Engineer: The target is a DUF2642 domain-containing protein from Bacillales: MVSEEQLDQFRVSGVTVRVVRDAMEANDVHGIVVAWDESSVVIRRPSRRVVKLSRIYSYAPASEERATPFEDAT

The starting binder is an antibody Fv, numbered sequentially along each chain: VH: QVQLQESGPGLVKPSQTLSLTCSFSGFSLATPYRTAGWIRQPSGKGLEWLAHIDWDDTTKYNPSLKSRLTISKDTSKNQVSLKITSVTAADTAVYFCARRLPGSWVLSSWGQGTLVTVSS VL: DIQMTQSTSSLSASVGDRVTITCRASQSVDNALNWYQQKPGKAVKLLIYWASILQSGVPSRFSGSGSGTDYTLTISSLQQEDFATYFCQQSKSLPLTFGQGTKLEIK

Predicted structure:
Amino acid sequence: MVSEEQLDQFRVSGVTVRVVRDAMEANDVHGIVVAWDESSVVIRRPSRRVVKLSRIYSYAPASEERATPFEDAT
Amino acid sequence: QVQLQESGPGLVKPSQTLSLTCSFSGFSLATPYRTAGWIRQPSGKGLEWLAHIDWDDTTKYNPSLKSRLTISKDTSKNQVSLKITSVTAADTAVYFCARRLPGSWVLSSWGQGTLVTVSS
Amino acid sequence: DIQMTQSTSSLSASVGDRVTITCRASQSVDNALNWYQQKPGKAVKLLIYWASILQSGVPSRFSGSGSGTDYTLTISSLQQEDFATYFCQQSKSLPLTFGQGTKLEIK
């Protein structure tokens, strides 16, 4: 689960994050971090619409390589 | 669940210092990104933001009142306090404490308020 | 300072009505606009934040919309417990500022 320190770094920098929700890249959400609580992160998309997303998803700068859900290591 | 409770003097005479305390439960002021502050409402009037204190002790004040306001916190007691010096009848109001949603100036939880009357 | 105006100070409606409360900012607040419910002697309750996000535990009959300077709070089917005063608040810049409130009276 993404830490509050990391969420605050994203908020202060204004970096566009990629939110990975599952294995389908088409289901990713892009935007900036504008708020959070214990379970959720609020993302403002480029369209200026805001969405509330689960905090258990992967949050990373969109410029970085897409995080993929790992299969159990073999 | 987060609960906030204001405590104040009820009645204060003009020119004195008004002191307020907000006690928190279900929420620790020592936790990073946890903030608290004060809003007031004079009778029949709108809400006025007064001050906020951040987890790192950074303070922010409403510029219109800044010279008279002091906000502080005591993390060991899980309390935030506000002092307003040199009070007048214009400071008669219901005083609320509140916390904001992390990352934003959204006031996510409020206390029930405490009435302070400034009268001779 | 950004001034917030609620043009209607008092509004009467019946249970079941659709109610719309408006809020105007003196300059764009870029969706940093929140709505609160106030009942006498009770803690103020956050309803809507960032113009349109419903706070957890708030009934879905409440919704928010708008952009720029013009924002609305809508109650799709008014309930008896919705008798209260409603405030908008901008969170774009400090100092935080509030509308003067709209008192909703239920017939």
């Amino acid at each position: 689960m993404v830490s509050e320190e990391q969420l605050d770094q994203f908020r202060v920098s204004g970096v566009t994050v990629r939110v990975v929700r599952d294995a389908m890249e088409a289901n990713d959400v892009h935007g900036i971090v504008v708020a959070w609580d214990e379970s959720s992160v609020v993302i403002r998309r480029p369209s200026r619409r805001v969405v509330k997303l689960s905090r258990i998803y992967s949050y990373a700068p969109a410029s970085e390589e897409r995080a993929t859900p790992f299969e159990d290591a073999t | 669940q987060v609960q906030l409770q204001e405590s104040g003097p009820g009645l204060v005479k003009p020119s004195q210092t008004l002191s307020l305390t907000c006690s928190f439960s279900g929420f620790s002021l020592a936790t990073p990104y946890r903030t608290a502050g004060w809003i007031r409402q004079p009778s029949g009037k709108g809400l006025e933001w007064l001050a906020h204190i951040d987890w790192d002790d950074t303070t922010k004040y409403n510029p219109s009142l800044k010279s008279r306001l002091t906000i502080s916190k005591d993390t060991s007691k899980n309390q935030v306090s506000l002092k307003i010096t040199s009070v007048t009848a214009a400071d008669t109001a219901v005083y609320f404490c509140a916390r904001r949603l992390p990352g934003s100036w959204v006031l996510s939880s409020w206390g029930q308020g405490t009435l302070v009357t400034v009268s001779s | 300072d950004i001034q917030m105006t609620q043009s209607t100070s008092s509004l009467s409606a019946s249970v079941g009505d659709r109610v719309t409360i408006t809020c105007r900012a003196s300059q764009s607040v870029d969706n940093a606009l929140n709505w609160y419910q106030q009942k006498p002697g009770k803690a103020v309750k956050l309803l809507i934040y960032w113009a349109s996000i419903l706070q957890s535990g708030v009934p879905s009959r409440f919704s928010g919309s708008g952009s720029g300077t013009d924002y609305t709070l809508t109650i799709s089917s008014l309930q008896q417990e919705d008798f209260a005063t409603y405030f908008c608040q901008q969170s774009k810049s400090l100092p935080l500022t509030f509308g003067q409130g709209t008192k909703l009276e239920i017939k």

How does it sit?

Analyst: All structures and outcomes here are predictions, so experiments might show something different. Heavy Tyr33 lies against target Glu4, Glu5, Asp8 and Trp36, and heavy Arg34 forms a salt bridge with Glu4. Heavy Leu101 touches target Ala35, while heavy Pro102 meets target Trp36 through packing and a backbone hydrogen bond.

Light Asp30 pairs with target Arg44 and Arg48, and light Asn31 hydrogen-bonds to the latter's backbone. Light Trp50 and Ile53 together cover target Val34, Val42 and Val50, while light Ile53 and Ser56 reach target Lys52.

Engineer: Does heavy Pro102 to Leu with light Trp50 to Met outperform the start?

Analyst: No, they are predicted to perform alike, so the start remains the parent sequence. Leucine keeps both interactions with target Trp36, while the slimmer methionine keeps Val34 but loses Val50. Gains and losses elsewhere may cancel.

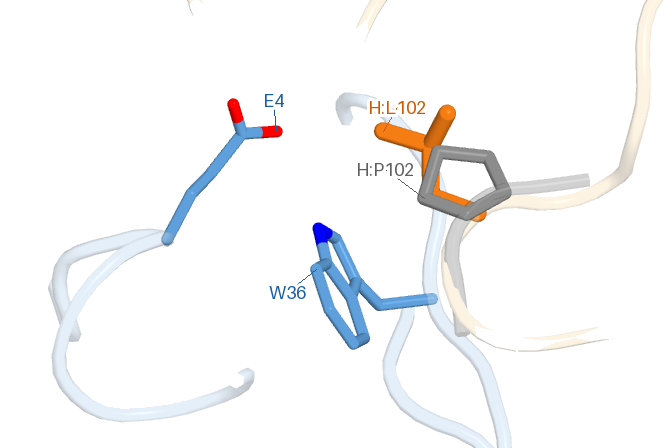
Heavy Pro102 to Leu near target Glu4 and Trp36, with the old side chain gray, the new one orange and target residues blue. The close-ups each come from a single predicted structure, whose polar contacts are dashed; the text counts only contacts that most of the models share.

Engineer: Before I order heavy Thr35 to Gly with light Lys92 to Tyr, does that hurt binding?

Analyst: No, it is predicted to help, and both edits join the parent sequence. Neither position, in CDR-H1 and CDR-L3 respectively, touches the target steadily before or after, so contacts don't explain the gain.

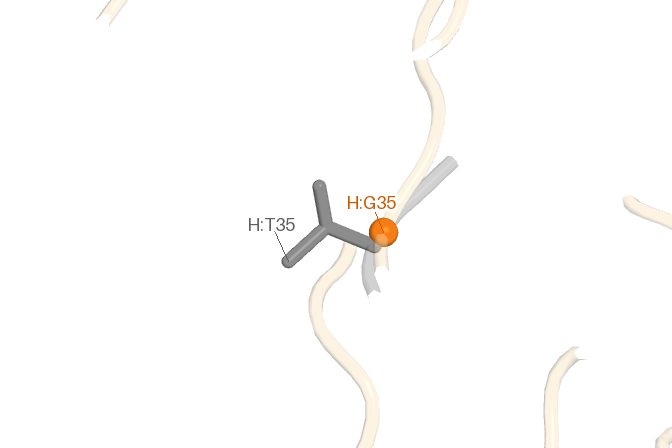
Heavy Thr35 to Gly, with no target residue close enough to draw.

Engineer: Does heavy Asp56 to Lys with light Asn31 to Gln improve binding, or is it a liability?

Analyst: It improves predicted binding, and both carry forward. Heavy position 56, in CDR-H2, makes no lasting contact either way, and glutamine only grazes target Arg48, where asparagine had a hydrogen bond. Lysine might suit the target's acidic helix at a distance, but the cause is unclear.

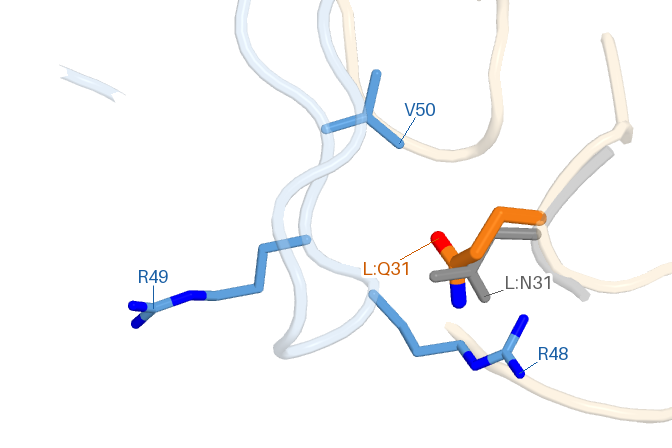
Light Asn31 to Gln beside target Arg48, Arg49 and Val50.

Engineer: Does heavy Ser104 to Val with light Asp30 to His make the binder stick better?

Analyst: No, modelled binding is far worse. Valine settles closer against target Ala35, but heavy Leu101 loses Ala35 and Trp36 on the target. Histidine gives up the salt bridges to target Arg44 and Arg48, suggesting that CDR-L1 needs its negative charge.

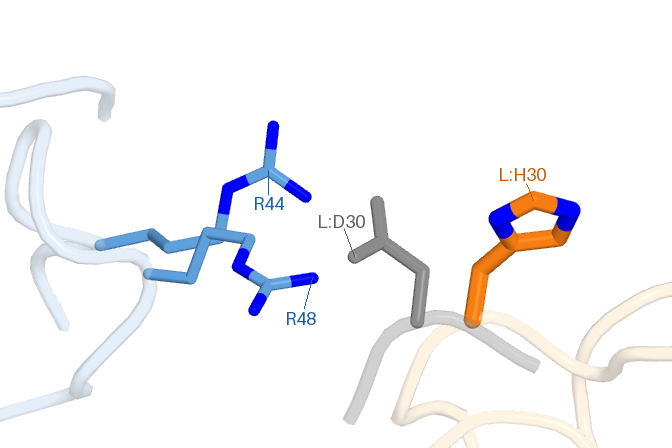
Light Asp30 to His beside target Arg44 and Arg48.

Engineer: Does light Asp30 to Arg with light Ile53 to Asp outperform the parent sequence?

Analyst: No, it is predicted to underperform badly. Arginine brings positive charge toward the target's arginine pair, and the salt bridges vanish. Aspartate keeps target Val50 but loses Val51 and Lys52, and its charge probably suits that greasy patch poorly.

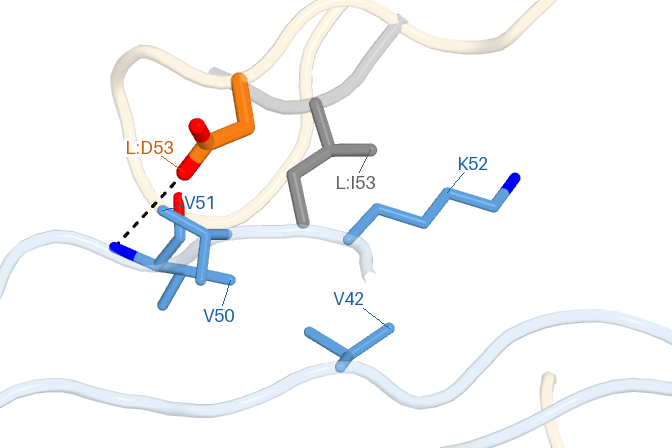
Light Ile53 to Asp near target Val42, Val50, Val51 and Lys52.

Engineer: Would heavy Arg34 to Lys with light Ile53 to Tyr hurt binding?

Analyst: Yes, predicted binding suffers greatly. The variant cannot be placed reliably, so its contacts are unknown. In the parent sequence, the arginine bridges target Glu4 and Glu38, and the isoleucine fits against target Val50, Val51 and Lys52. Lysine's shorter reach or tyrosine's bulk could be responsible.

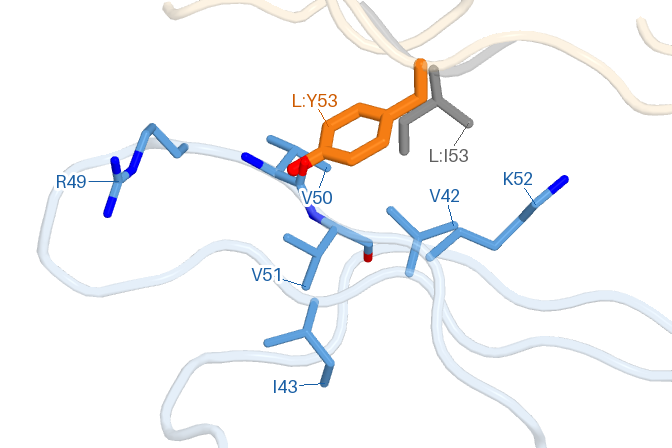
Light Ile53 to Tyr, laid onto the earlier design's pose, near target Val42, Val50, Val51 and Lys52.

Engineer: Is heavy Pro102 to Tyr with light Asp30 to Tyr an improvement or a liability?

Analyst: A predicted liability. Heavy Tyr102 keeps target Trp36 and adds Asp37 and Glu38, though heavy Arg34 loses its bridge to Glu38. Light Tyr30 merely brushes target Arg44. The lost salt bridges plausibly outweigh the added packing.

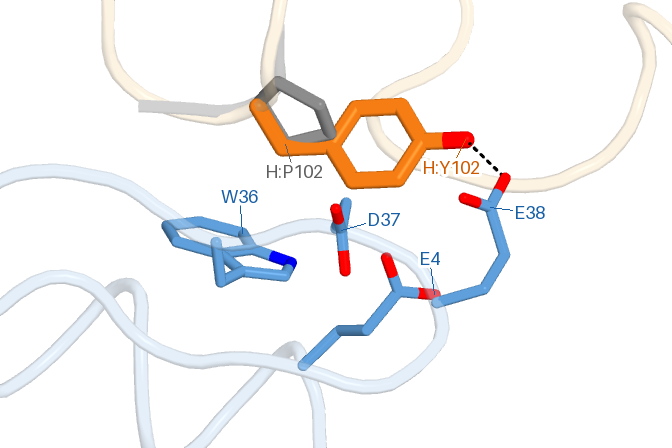
Heavy Pro102 to Tyr near target Glu4, Trp36, Asp37 and Glu38.

Engineer: The next step is heavy Arg100 to Gly with light Leu54 to Gly. Does it stick better?

Analyst: Yes, computed binding improves, and both edits enter the parent sequence. Light Gly54 makes a backbone hydrogen bond to target Lys52, which leucine only skimmed, and light Gln31 gains hydrogen bonds to target Arg44 and Arg48. Heavy position 100 has no steady contact either way, and some heavy-chain packing on target Ala35 and Trp36 disappears. Glycine's flexibility may let the loops settle differently.

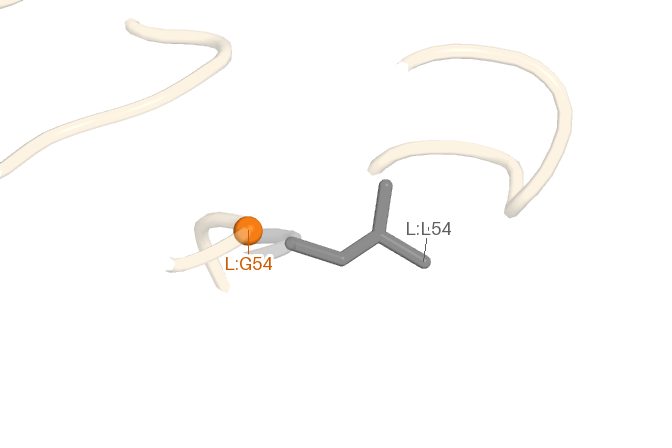
Light Leu54 to Gly, with no target residue close enough to draw.

Engineer: Does heavy Tyr33 to Asn with light Ile53 to Leu outperform that parent sequence?

Analyst: No, it is expected to fall far short. Asparagine hydrogen-bonds to target Glu4 and touches Asp8 and Trp36, but loses Glu5. Leucine retains target Val42 and Val50 while losing Val51 and Lys52. The aromatic ring, isoleucine's branching or both may matter.

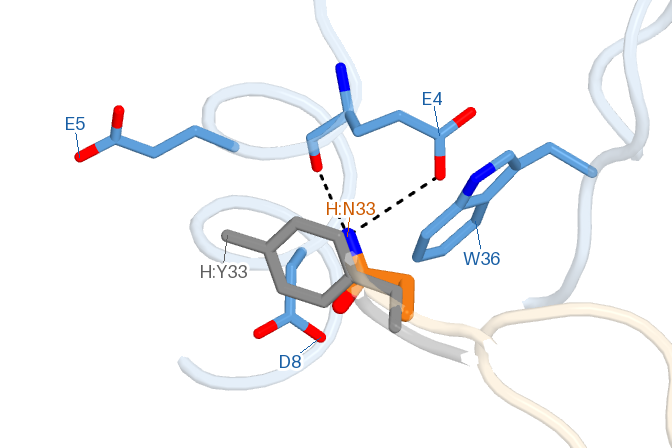
Heavy Tyr33 to Asn near target Glu4, Glu5, Asp8 and Trp36.

Engineer: Before heavy Pro102 to Ala with light Ser52 to Glu goes on the order sheet, does it hurt?

Analyst: Yes, modelled binding suffers severely. Alanine keeps target Trp36 and adds a backbone hydrogen bond there. Glutamate bridges to target Arg49 and engages Val50, which serine hardly reached. However, light Gln31 loses both hydrogen bonds and light Ile53 loses target Val51, so the new contacts may displace more useful ones.

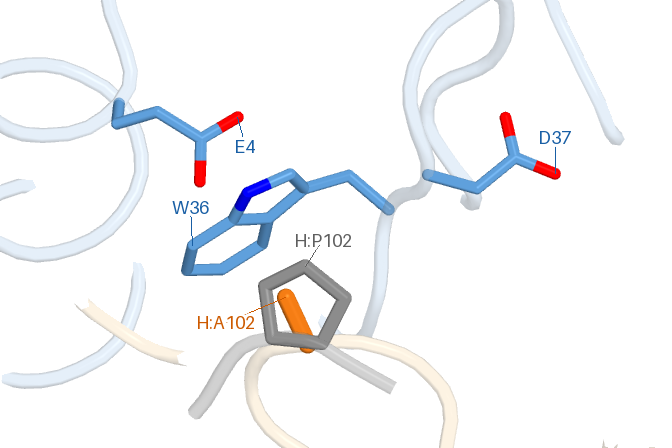
Heavy Pro102 to Ala near target Glu4, Trp36 and Asp37.

Engineer: Does light Asp30 to Thr with light Ser56 to Arg help, or is it a liability?

Analyst: It is a large predicted liability. Where serine grazed target Lys52, arginine gains a salt bridge to target Asp37 and a hydrogen bond to Ser39. That apparently cannot compensate for neutral threonine losing the bridges to target Arg44 and Arg48.

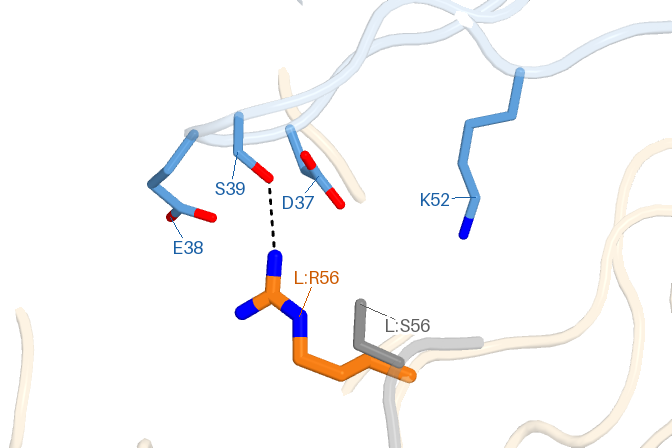
Light Ser56 to Arg near target Asp37, Glu38, Ser39 and Lys52.

Engineer: In your view, does heavy Pro32 to Lys with light Gln31 to Asn tighten binding?

Analyst: No, predicted binding becomes much worse. Lysine loses proline's faint touch on target Glu4. The shorter asparagine still reaches target Arg48 but misses Arg44, and light Gly54 loses its bond to target Lys52. Glutamine's length may matter, though this step doesn't isolate it.

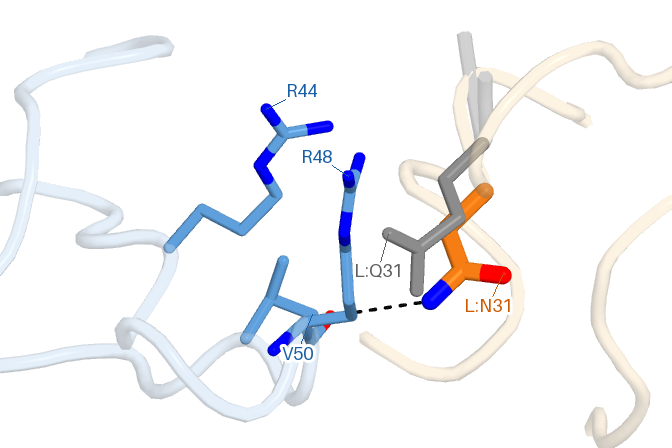
Light Gln31 to Asn beside target Arg44, Arg48 and Val50.

Engineer: Does heavy Pro32 to Asp with light Tyr49 to Phe beat the parent sequence?

Analyst: No, it is computed to trail by a wide margin. Either ring at this light framework position rests on target Val42, but light Gln31 loses its bond to target Arg44. Aspartate makes no steady contact. It might loosen CDR-H1 or repel the acidic helix, though the contacts explain little.

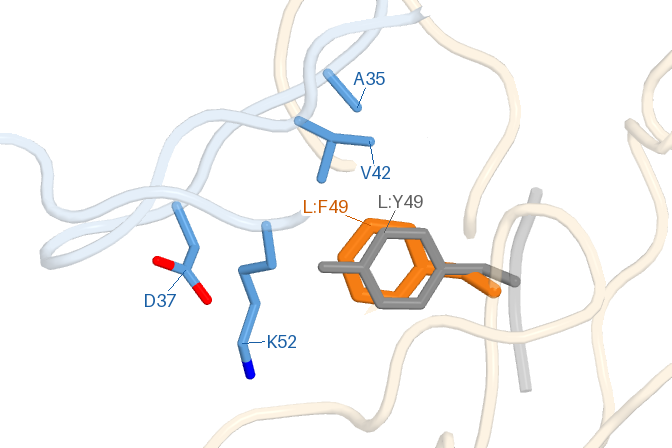
Light Tyr49 to Phe near target Ala35, Asp37, Val42 and Lys52.

Engineer: Would light Ile53 to Asn with light Ser56 to Glu harm binding?

Analyst: Yes, expected binding drops sharply, and no dependable pose emerges. Polar asparagine probably replaces isoleucine poorly on the target's valines, and glutamate, replacing a serine that brushed target Lys52, might repel target Asp37.

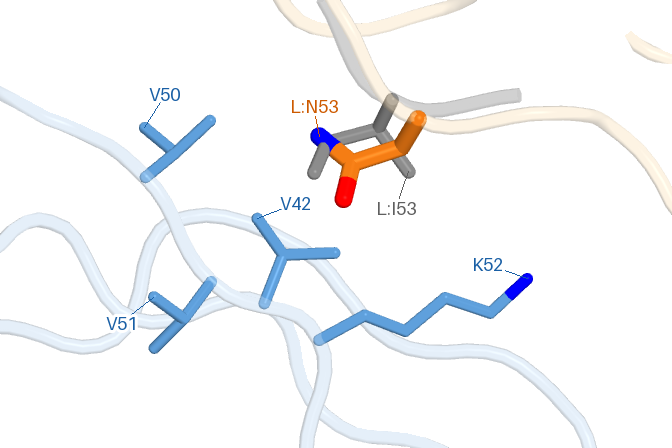
Light Ile53 to Asn near target Val42, Val50, Val51 and Lys52.

Engineer: Is heavy Pro102 to Lys with light Ile53 to Gly a gain or a liability?

Analyst: A major predicted liability, with a placement too uncertain to read. Glycine removes the side chain covering the target's valines, while lysine puts a flexible, charged chain where proline met target Trp36. Either could contribute.

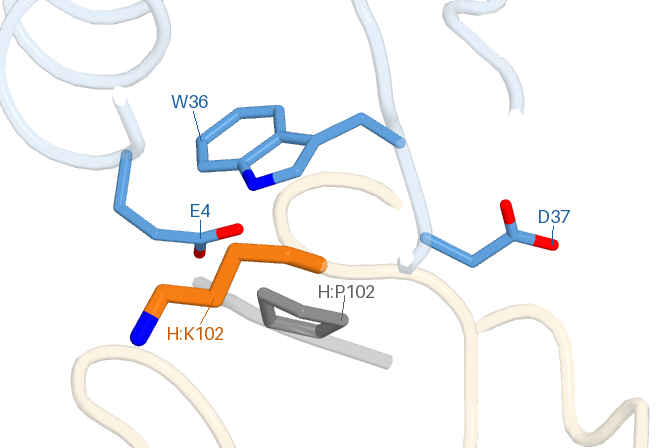
Heavy Pro102 to Lys near target Glu4, Trp36 and Asp37.

Engineer: Does light Ile53 to Tyr with light Ser56 to Arg make it stick better?

Analyst: No, modelled binding is far weaker, again without a trustworthy pose. Both original residues reach target Lys52, the serine only faintly. Tyrosine has now fared badly with different partner edits, suggesting that it fits isoleucine's place poorly.

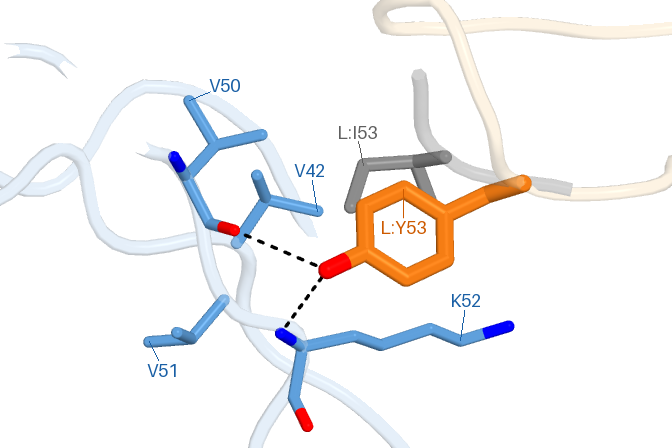
Light Ile53 to Tyr near target Val42, Val50, Val51 and Lys52.

Engineer: Which design is best overall?

Analyst: The one from step eight, carrying heavy Gly35, Lys56 and Gly100 with light Gln31, Gly54 and Tyr92. It is predicted to bind far better than the start, with a confidently modelled interface: VH: QVQLQESGPGLVKPSQTLSLTCSFSGFSLATPYRGAGWIRQPSGKGLEWLAHIDWKDTTKYNPSLKSRLTISKDTSKNQVSLKITSVTAADTAVYFCARGLPGSWVLSSWGQGTLVTVSS VL: DIQMTQSTSSLSASVGDRVTITCRASQSVDQALNWYQQKPGKAVKLLIYWASIGQSGVPSRFSGSGSGTDYTLTISSLQQEDFATYFCQQSYSLPLTFGQGTKLEIK

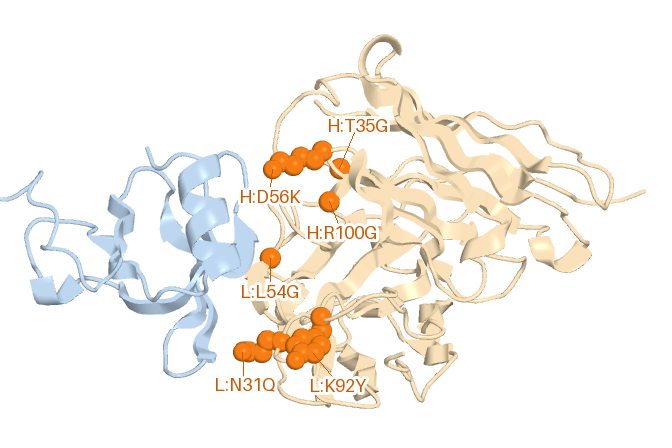
The final complex, with the target pale blue, the binder pale orange and side chains that differ from the start as orange spheres.

Engineer: What does this target want from a binder?

Analyst: Edits always come in pairs here, so individual preferences are inferred. The predictions most consistently favor a negative charge at light Asp30, facing target Arg44 and Arg48, and the branched, hydrophobic light Ile53 on target Val42, Val50, Val51 and Lys52. Every variant replacing either fares worse, even with leucine for isoleucine.

Around them, the predictions favor light Gln31's long amide, light Gly54's backbone bond to target Lys52, and aromatic light Tyr49 and Trp50 against the valines. Aromatic heavy Tyr33 and positive heavy Arg34 hold the acidic helix, heavy Gly103's backbone bonds to target Arg11, and heavy Pro102 covers target Trp36, where leucine also appears tolerated.

They argue against neutralizing or reversing light Asp30, putting polar, tiny or bulky residues at light position 53, and trading these central interactions for new contacts at the edges.